Mutational analysis of a minibinder against a Marseillevirus kinase

The target was a serine/threonine protein kinase from Marseillevirus.

Target sequence: MNGKFGRTFGFFFHINMSKVSPLCAEAVFPEFEFEKELQHLPGHSCVTRGKFGKTSVIVKSGSDETDSYDESIAYSIIMSHPHENLLEPLGMGSNGKWFHIALPDMGMDLLEFIWYNRSYTASAKGCRDIFSKIVKGLHHLHKLGMVHTDIKPENVFVDLQGNVKIGDFGSAHFLEEGVVHADYEVTTLWYRPLDIILQRGRPFTEALDIWSLGCLLACMWLGEPLFQQNTEPGMVKAITGKLGGLSEYEKEELLPSKYSAFCRKDRRPTLTLGDEGGFWTCLCSNMLYYTEADRPTTSDLLEILGQ

Starting minibinder sequence: MDKLEELRIEIKELKKKLKALEERLAEARARGGEGAEEAERLKEQISELKLKEFEAYLEVATRPKEN

Computed backbone of the complex, before any changes:
Amino acid sequence: MNGKFGRTFGFFFHINMSKVSPLCAEAVFPEFEFEKELQHLPGHSCVTRGKFGKTSVIVKSGSDETDSYDESIAYSIIMSHPHENLLEPLGMGSNGKWFHIALPDMGMDLLEFIWYNRSYTASAKGCRDIFSKIVKGLHHLHKLGMVHTDIKPENVFVDLQGNVKIGDFGSAHFLEEGVVHADYEVTTLWYRPLDIILQRGRPFTEALDIWSLGCLLACMWLGEPLFQQNTEPGMVKAITGKLGGLSEYEKEELLPSKYSAFCRKDRRPTLTLGDEGGFWTCLCSNMLYYTEADRPTTSDLLEILGQ
Amino acid sequence: MDKLEELRIEIKELKKKLKALEERLAEARARGGEGAEEAERLKEQISELKLKEFEAYLEVATRPKEN
């Protein structure tokens, strides 16, 4: 190990230059005991599972040309202002152009949890338990001025003790003058808001995350993603078919669009989550308003949930 | 007190420089072969500043809180 080629949160470490791989977790965290590679994009990024002593950890590594830089910045801000429902790193470091983030191994994501625990997630008690924790985490993130932009079950983590934490901040953006400007496609297609699909490139707010969160809530009850189309025109048809046609106000805000022809025009909303009494169906429907101004904030959601 | 404020000022300056350099990189890439040498130089500058920004943020995050 020849001098300082990386830094970690709370650690001093040395890297053996004769054995250094830019993507190797051991290069930055000498105490890391590798167990399994979960993902690898040669020359760009990798995700590995292993241990710090007895603690199971996930190390995410990537170059400064990948989401790893943005994710490392977001995690450093979260470390400064932690919240129990946001994933917090155990350590971070760099090795030249490579950034490494050591995270607690939560064990499973919410999509996996829904698959194995549908009777719990599709119940008033179970949904309130999990969903309230997600809203609390998102509320904290939004108060820090960040928009996650990729809220989905795969990015929410659940451990064996019932802790629920939002993670995967590689797509996070900061509000500037109350909005976000992004030059590229945001949000996983199935969780992408209709207004973003219809008006690509317009500035957006934290209300983008509320739409995605509404789709996540539906997934908890239905056991599968609410909208599962493979193209943006397909999503427009599915969304407007399920949630109804655009009002005159919504047309003024969101049309014309290159997808105008795919907007269903005829329609009453037909969404139901199957919940007795309809509380969760109603909440979900309110998070899925087509214009950002009409969606509840995380503060509104917490109040509605009695939190 | 002075160190934390110095770090915050440094972060603000680095963000501003990075934004400007990334815009220039995008312009250089749009020119294709004519911009290739400039694009490579800008990538090196961006990488250096990203490392500095990361280190500044991490130092802020790891400082003891004073209340």
């Amino acid at each position: 190990m020849n001098g300082k080629f990386g830094r970690t949160f709370g650690f001093f470490f040395h890297i053996n230059m004769s054995k250094v791989s830019p993507l190797c977790a051991e290069a930055v965290f000498p105490e890391f005991e590798f167990e399994k590679e979960l993902q690898h994009l040669p020359g760009h990024s990798c995700v590995t599972r292993g241990k710090f002593g007895k603690t199971s950890v996930i190390v995410k590594s990537g170059s400064d040309e990948t989401d790893s830089y943005d994710e490392s910045i977001a995690y450093s801000i979260i470390m400064s202002h932690p919240h129990e429902n946001l994933l917090e790193p155990l350590g971070m470091g760099s090795n030249g152009k490579w950034f490494h983030i050591a995270l607690p191994d939560m064990g499973m994501d919410l999509l996996e949890f829904i698959w194995y625990n549908r009777s719990y997630t599709a119940s008033a008690k179970g949904c309130r338990d999990i969903f309230s924790k997600i809203v609390k985490g998102l509320h904290h993130l939004h108060k820090l001025g960040m928009v996650h932009t990729d809220i989905k079950p795969e990015n929410v983590f659940v451990d064996l003790q019932g802790n629920v934490k939002i993670g995967d901040f590689g797509s996070a953006h900061f509000l500037e003058e109350g909005v976000v400007h992004a030059d590229y496609e945001v949000t996983t297609l199935w969780y992408r808001p209709l207004d973003i699909i219809l008006q690509r490139g317009r500035p957006f707010t934290e209300a983008l995350d509320i739409w995605s969160l509404g789709c996540l809530l539906a997934c908890m009850w239905l056991g599968e993603p609410l909208f599962q189309q493979n193209t943006e025109p397909g999503m427009v048809k599915a969304i407007t078919g399920k949630l109804g046609g655009l009002s005159e106000y919504e047309k003024e805000e969101l049309l014309p669009s290159k997808y105008s022809a795919f907007c269903r025009k005829d329609r009453r909303p037909t969404l139901t989550l199957g919940d007795e009494g309809g509380f969760w169906t109603c909440l979900c429907s309110n998070m899925l308003y087509y214009t950002e101004a009409d969606r509840p904030t995380t503060s509104d959601l917490l109040e509605i949930l009695g939190q | 007190m002075d160190k934390l404020e110095e770090l915050r000022i440094e972060i603000k300056e680095l963000k501003k420089k990075l934004k400007a350099l990334e815009e220039r990189l995008a312009e250089a890439r749009a020119r294709g072969g004519e911009g290739a040498e400039e694009a490579e130089r800008l990538k090196e500058q961006i990488s250096e500043l990203k490392l500095k920004e990361f280190e500044a943020y991490l130092e802020v995050a790891t400082r003891p809180k004073e209340n």

All structures and binding outcomes described here were predicted by computation, and none was measured.

The first step made the mutation F54K in the binder's second helix, where F54 lay against target S72, M92, G93, S94 and F99. The model suggested that F54K left affinity far lower than before. No reliable binding pose emerged, probably because a flexible, charged lysine could not replace a ring in this partly hydrophobic site. The starting design remained the baseline.

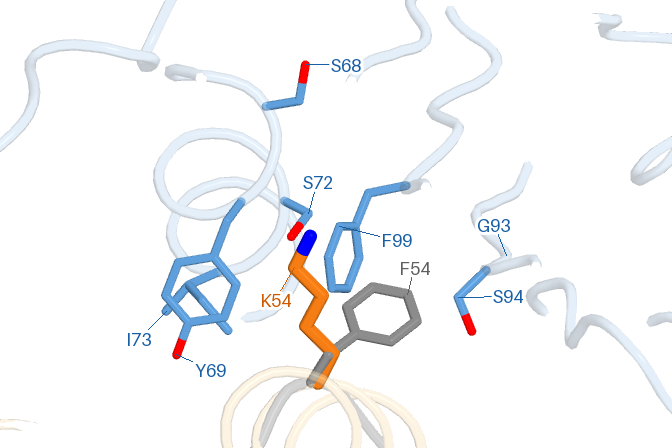
F54K laid onto the starting pose near target S72, G93, S94 and F99, with the old side chain gray, the new one orange and target residues blue. Only one of the repeated predictions is pictured each time, with dashes for its possible hydrogen bonds; a bond that most other predictions lack is treated as absent in the text.

The next step combined K12R/K50R. Binder K12 had no lasting target contact, while K50 hydrogen-bonded to the backbone of target D64 and rested on Y69. Swapped into the baseline, the pair did not appreciably alter predicted binding. R12 remained free and R50 reproduced the lysine's contacts, as might be expected of another long, positive side chain. Neither was kept.

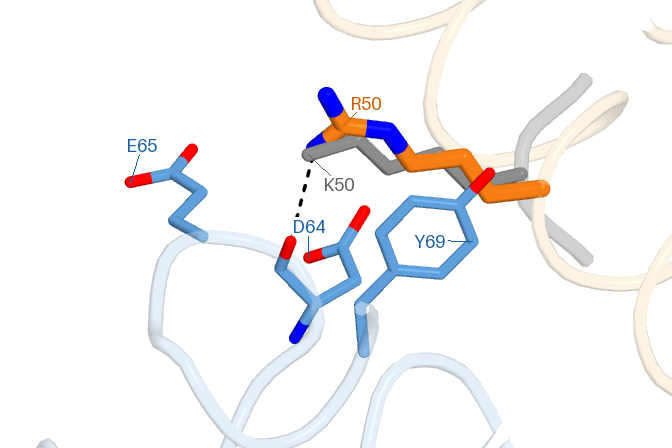
K50R beside target D64, E65 and Y69.

L42V shortened a second-helix residue that had no stable contact with the kinase. Predicted binding after L42V was about the same. The valine also stayed clear of the target, which likely explained the indifference, and the baseline stood.

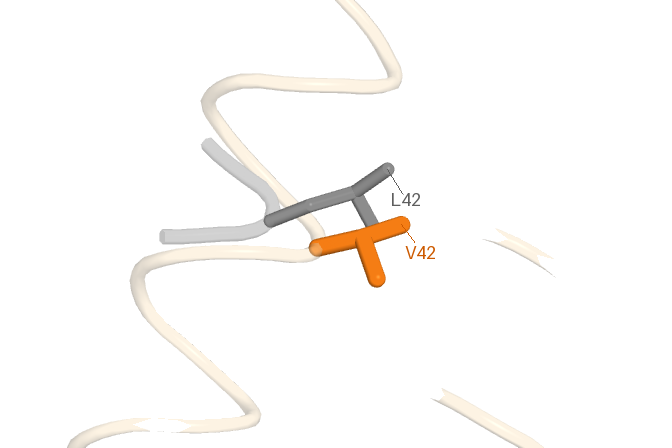
L42V, with no target residue close enough to be drawn.

F54Y added a hydroxyl to the binder ring lying against target S72, M92, G93, S94 and F99. In terms of predicted binding, it was neither a gain nor a loss. The tyrosine preserved those contacts and hydrogen-bonded to the G93 backbone. Set beside the lysine result, this implied that the ring mattered more than the added bond. F54 was retained.

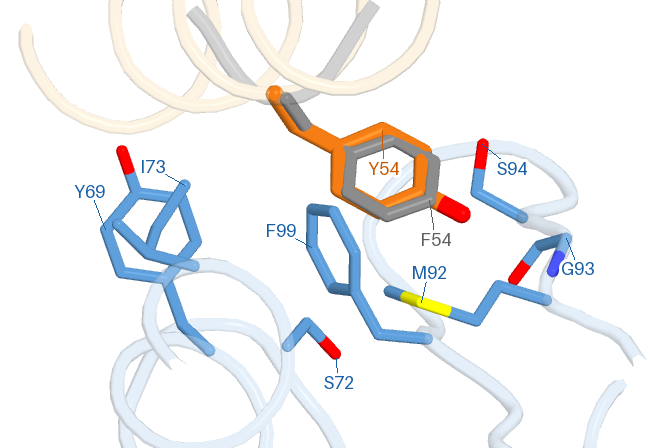
F54Y among target S72, M92, G93, S94 and F99.

L14F/Y57F changed both binder helices. L14, in the first, had no persistent target contact, whereas Y57, in the second, touched target I73 and I77. The model suggested that the pair left affinity far higher than before, and it became the baseline. F14 now covered target Y69 and I73, and F57 stayed on I73. The pose shifted, bringing binder K3 onto target S80 and binder L4 onto I77 and L144, while binder K43 lost its salt bridge to E65 and binder E53 its hydrogen bond to Y69. Engaging the first helix with a hydrophobic surface plausibly outweighed these polar losses, although neither mutation was tested alone.

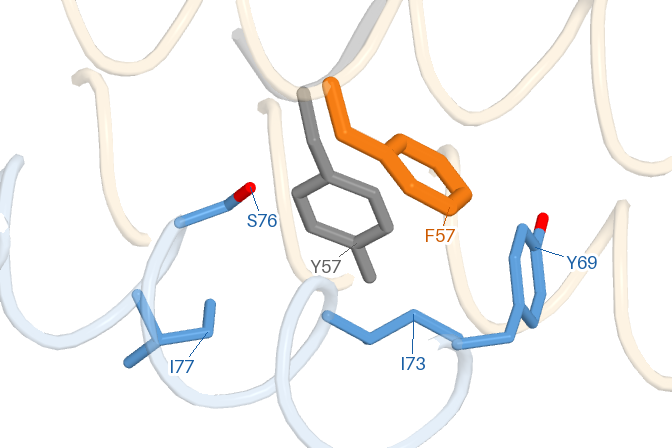
Y57F near target Y69, I73, S76 and I77.

K43R followed, at a second-helix lysine that now only grazed target E65. Introduced into the baseline, it did not noticeably alter predicted binding. The arginine formed salt bridges with target D64 and E65, but such pairs may earn little when they compete with water. It was not carried forward.

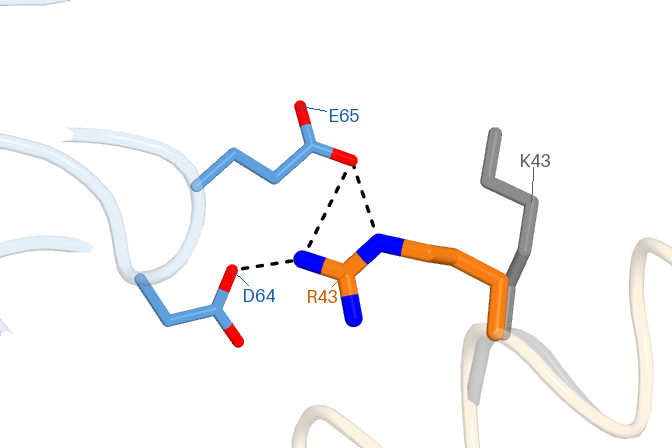
K43R beside target D64 and E65.

E55F replaced a second-helix glutamate that made only marginal contact with target S94. Predicted binding after E55F was stronger, and the mutation joined the baseline. The ring settled against S94, perhaps covering that strand better than a charged side chain could. Farther away, binder D2 gained a hydrogen bond to target H81, and binder R8 bonded to the G145 backbone and leaned on F174, though binder L7 left S76. Part of the benefit may therefore have come from a small reseating of the binder.

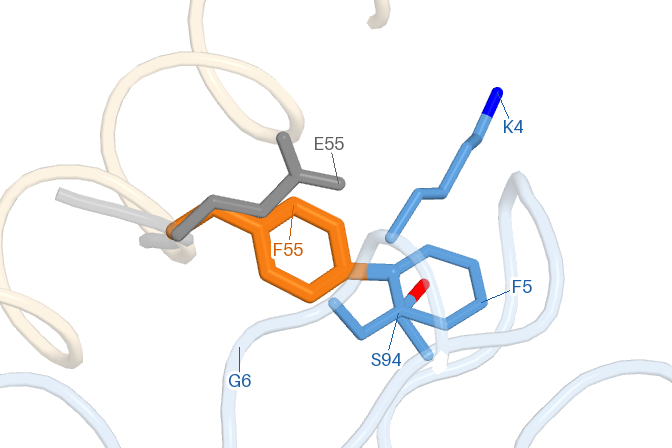
E55F near target K4, F5, G6 and S94.

I11V/L58A trimmed a side chain in each helix. Binder I11 sat against target I73, I77 and F174, and binder L58 against M79 and M92. In terms of predicted binding, the pair was a setback and was discarded. V11 no longer reached I77, and A58 lost both methionines and merely brushed S76. Binder R8 also lost its hold on target L144, G145 and F174. Poorer hydrophobic filling was the likely cause, though it could not be assigned to either position.

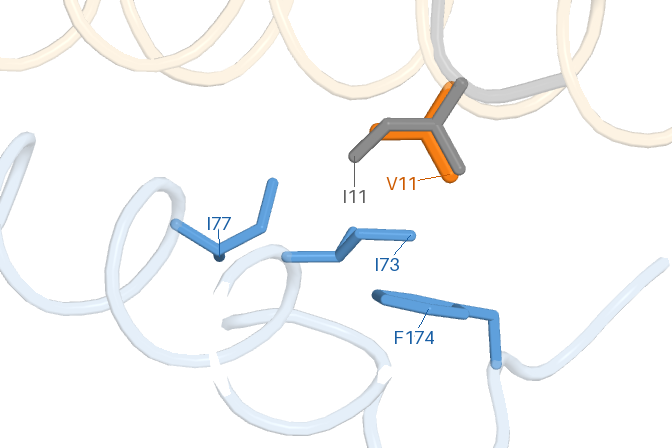
I11V beside target I73, I77 and F174.

S47N/L51Y altered neighbouring turns of the second helix, where S47 hydrogen-bonded to target D64 and L51 touched G96 and F99. The model suggested that affinity stayed roughly where it was. N47 kept the bond and reached target K97, while Y51 traded F99 for S94. Binder F54 gained contact with target Y69, but binder R8 left F174. These exchanges may have balanced out, and the baseline was unchanged.

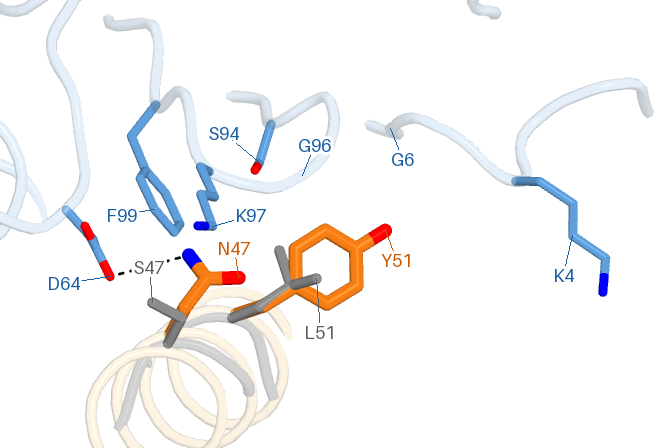
S47N and L51Y near target D64, S94, G96, K97 and F99.

In L7H/L51V, the binder leucines replaced were one in the first helix, on target I77, and the one lying on G96 and F99. Placed in the baseline, the pair severely impaired predicted binding and was dropped. H7 still met I77 and hydrogen-bonded to S76, while V51 retained only F99. Binder D2, K3 and R8 lost contacts with target H81, S80 and F174, respectively. A polar ring beside I77 may have unsettled the first helix, although the shorter valine could also have contributed.

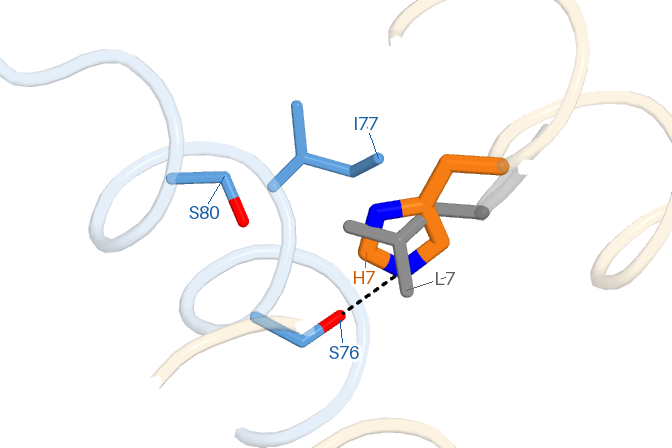
L7H beside target S76, I77 and S80.

K50R/F57Y revisited binder K50, which engaged target D64 and Y69, and restored the hydroxyl to F57, which rested on I73. Predicted binding after this step was much weaker, so the baseline held. Both new residues kept their predecessors' contacts, but binder F14 lost I73 and binder R8 lost its bonds to the G145 and L175 backbones. Since K50R had appeared harmless earlier, the hydroxyl was the likelier culprit, perhaps ill suited to the hydrophobic surface now shared by both helices. That inference was tentative because the pose had since changed.

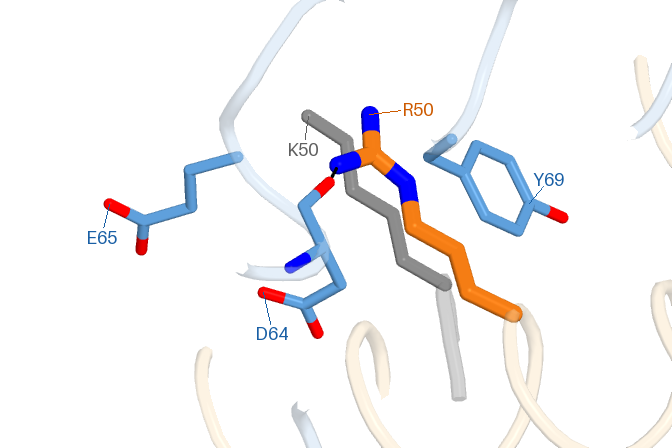
K50R beside target D64, E65 and Y69.

L51E/E53Y replaced the binder leucine on target G96 and F99 and a glutamate that scarcely reached Y69. For predicted binding, the result was neither an advance nor a retreat, and it was not adopted. E51 gave up F99 but hydrogen-bonded to target S94 and the G96 backbone, while Y53 remained peripheral. Polar bonds apparently could stand in for the leucine's packing here.

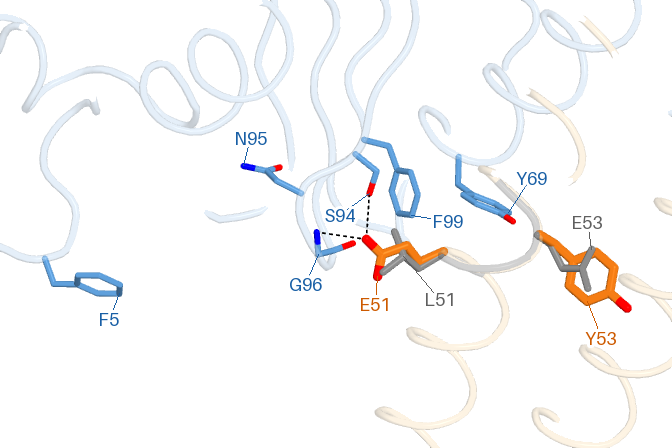
L51E and E53Y near target Y69, S94, G96 and F99.

K50F/F55H acted on the binder lysine bonded to target D64 and Y69 and on the ring against S94. The model suggested that affinity fell far below that of the baseline, which was retained. F50 lay on target Y69 and F99 but made no hydrogen bonds, and H55 exchanged packing on S94 for a hydrogen bond. Binder K15 and L18 gained contacts with target D70 and Y69, while binder D2 and R8 lost contacts at H81, G145 and F174. Removing the polar anchor, the hydrophobic ring or both could have accounted for the decline.

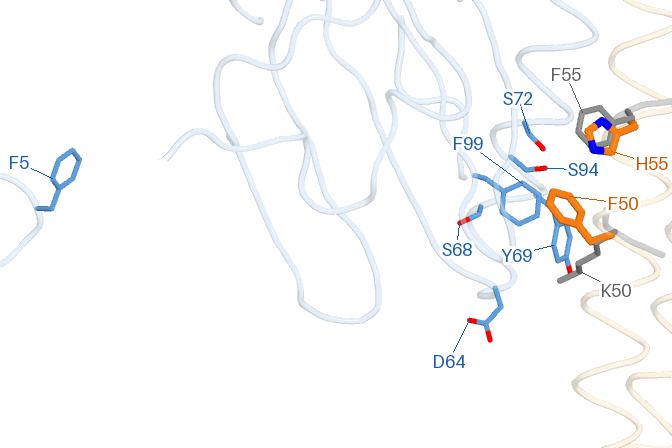
K50F and F55H near target D64, Y69, S94 and F99.

L7S/L58M replaced the binder leucines on target I77 and on M79 and M92. Substituted into the baseline, the pair greatly impaired predicted binding and was set aside. M58 kept both methionine contacts, but S7 hardly reached I77. Binder L4 also lost I77, and the bonds from binder D2 to H81 and R8 to G145 disappeared. Together with the histidine variant, this pointed to a need for a hydrophobic residue at binder position 7, though neither step isolated it.

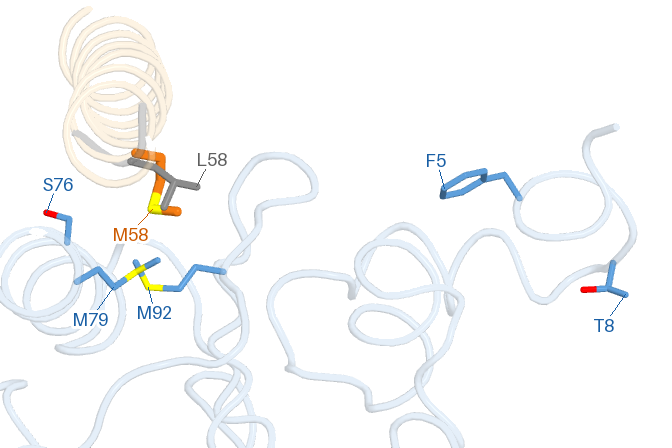
L58M near target S76, M79 and M92.

S47A/F55L removed the binder hydroxyl bonded to target D64 and the ring resting on S94. Predicted binding after S47A/F55L was weaker, and neither mutation was kept. A47 only skimmed D64, and L55 made no lasting contact. Binder R8, K15 and L58 also lost contacts with target G145, F174 and M79, respectively. Leucine seemed a poor substitute for the ring, but the missing hydrogen bond may have shared the blame.

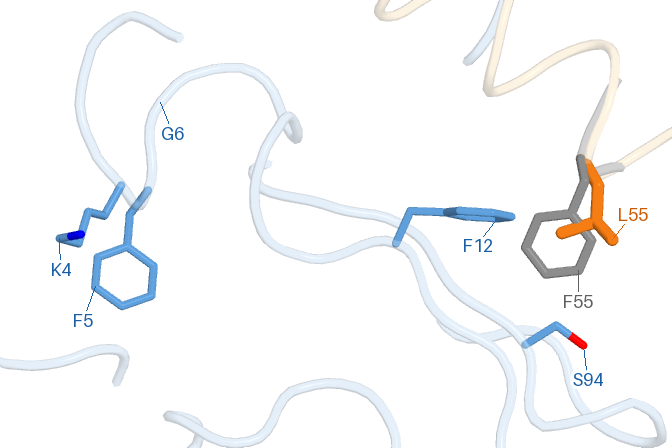
F55L near target K4, F5, G6, F12 and S94.

The best design overall carried L14F/E55F/Y57F and was predicted, with a confidently modelled interface, to bind far better than the starting design.

Final minibinder sequence: MDKLEELRIEIKEFKKKLKALEERLAEARARGGEGAEEAERLKEQISELKLKEFFAFLEVATRPKEN

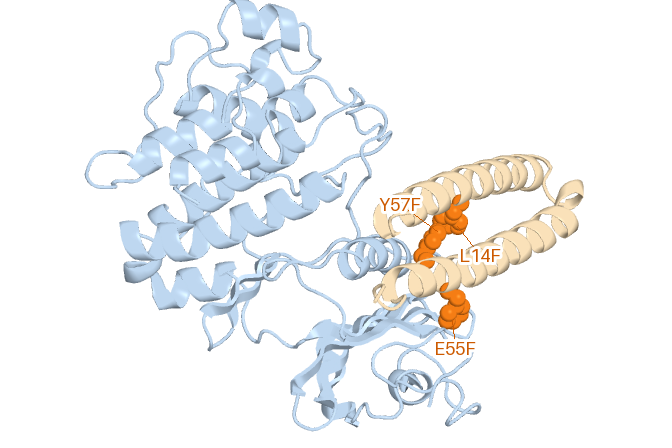
The final complex, with the target pale blue, the binder pale orange and the side chains that differ from the start as orange spheres.

The predictions favored a binder that laid both helices across the kinase's hydrophobic surface. They called for an aromatic ring at binder position 54, against target M92 to S94 and F99, and phenylalanine at 55, against S94. They also favored phenylalanines at 14 and 57 around target I73, with binder L4, L7 and I11 covering I77 and L58 meeting M79 and M92, although this evidence came from paired mutations and modelled contacts. Polar residues suited the margins, with binder S47 and K50 at target D64, D2 at H81, and R8 at the L144, G145 and L175 backbones. Binder positions 12, 42, 43, 51 and 53 tolerated some change, and extra polar bonds alone brought no predicted gain. The clearest thing to avoid was lysine at 54. Less certainly, the predictions disfavored polar residues at 7, tyrosine at 57, smaller side chains at 11 and 58, and the loss of hydrogen bonds to target D64.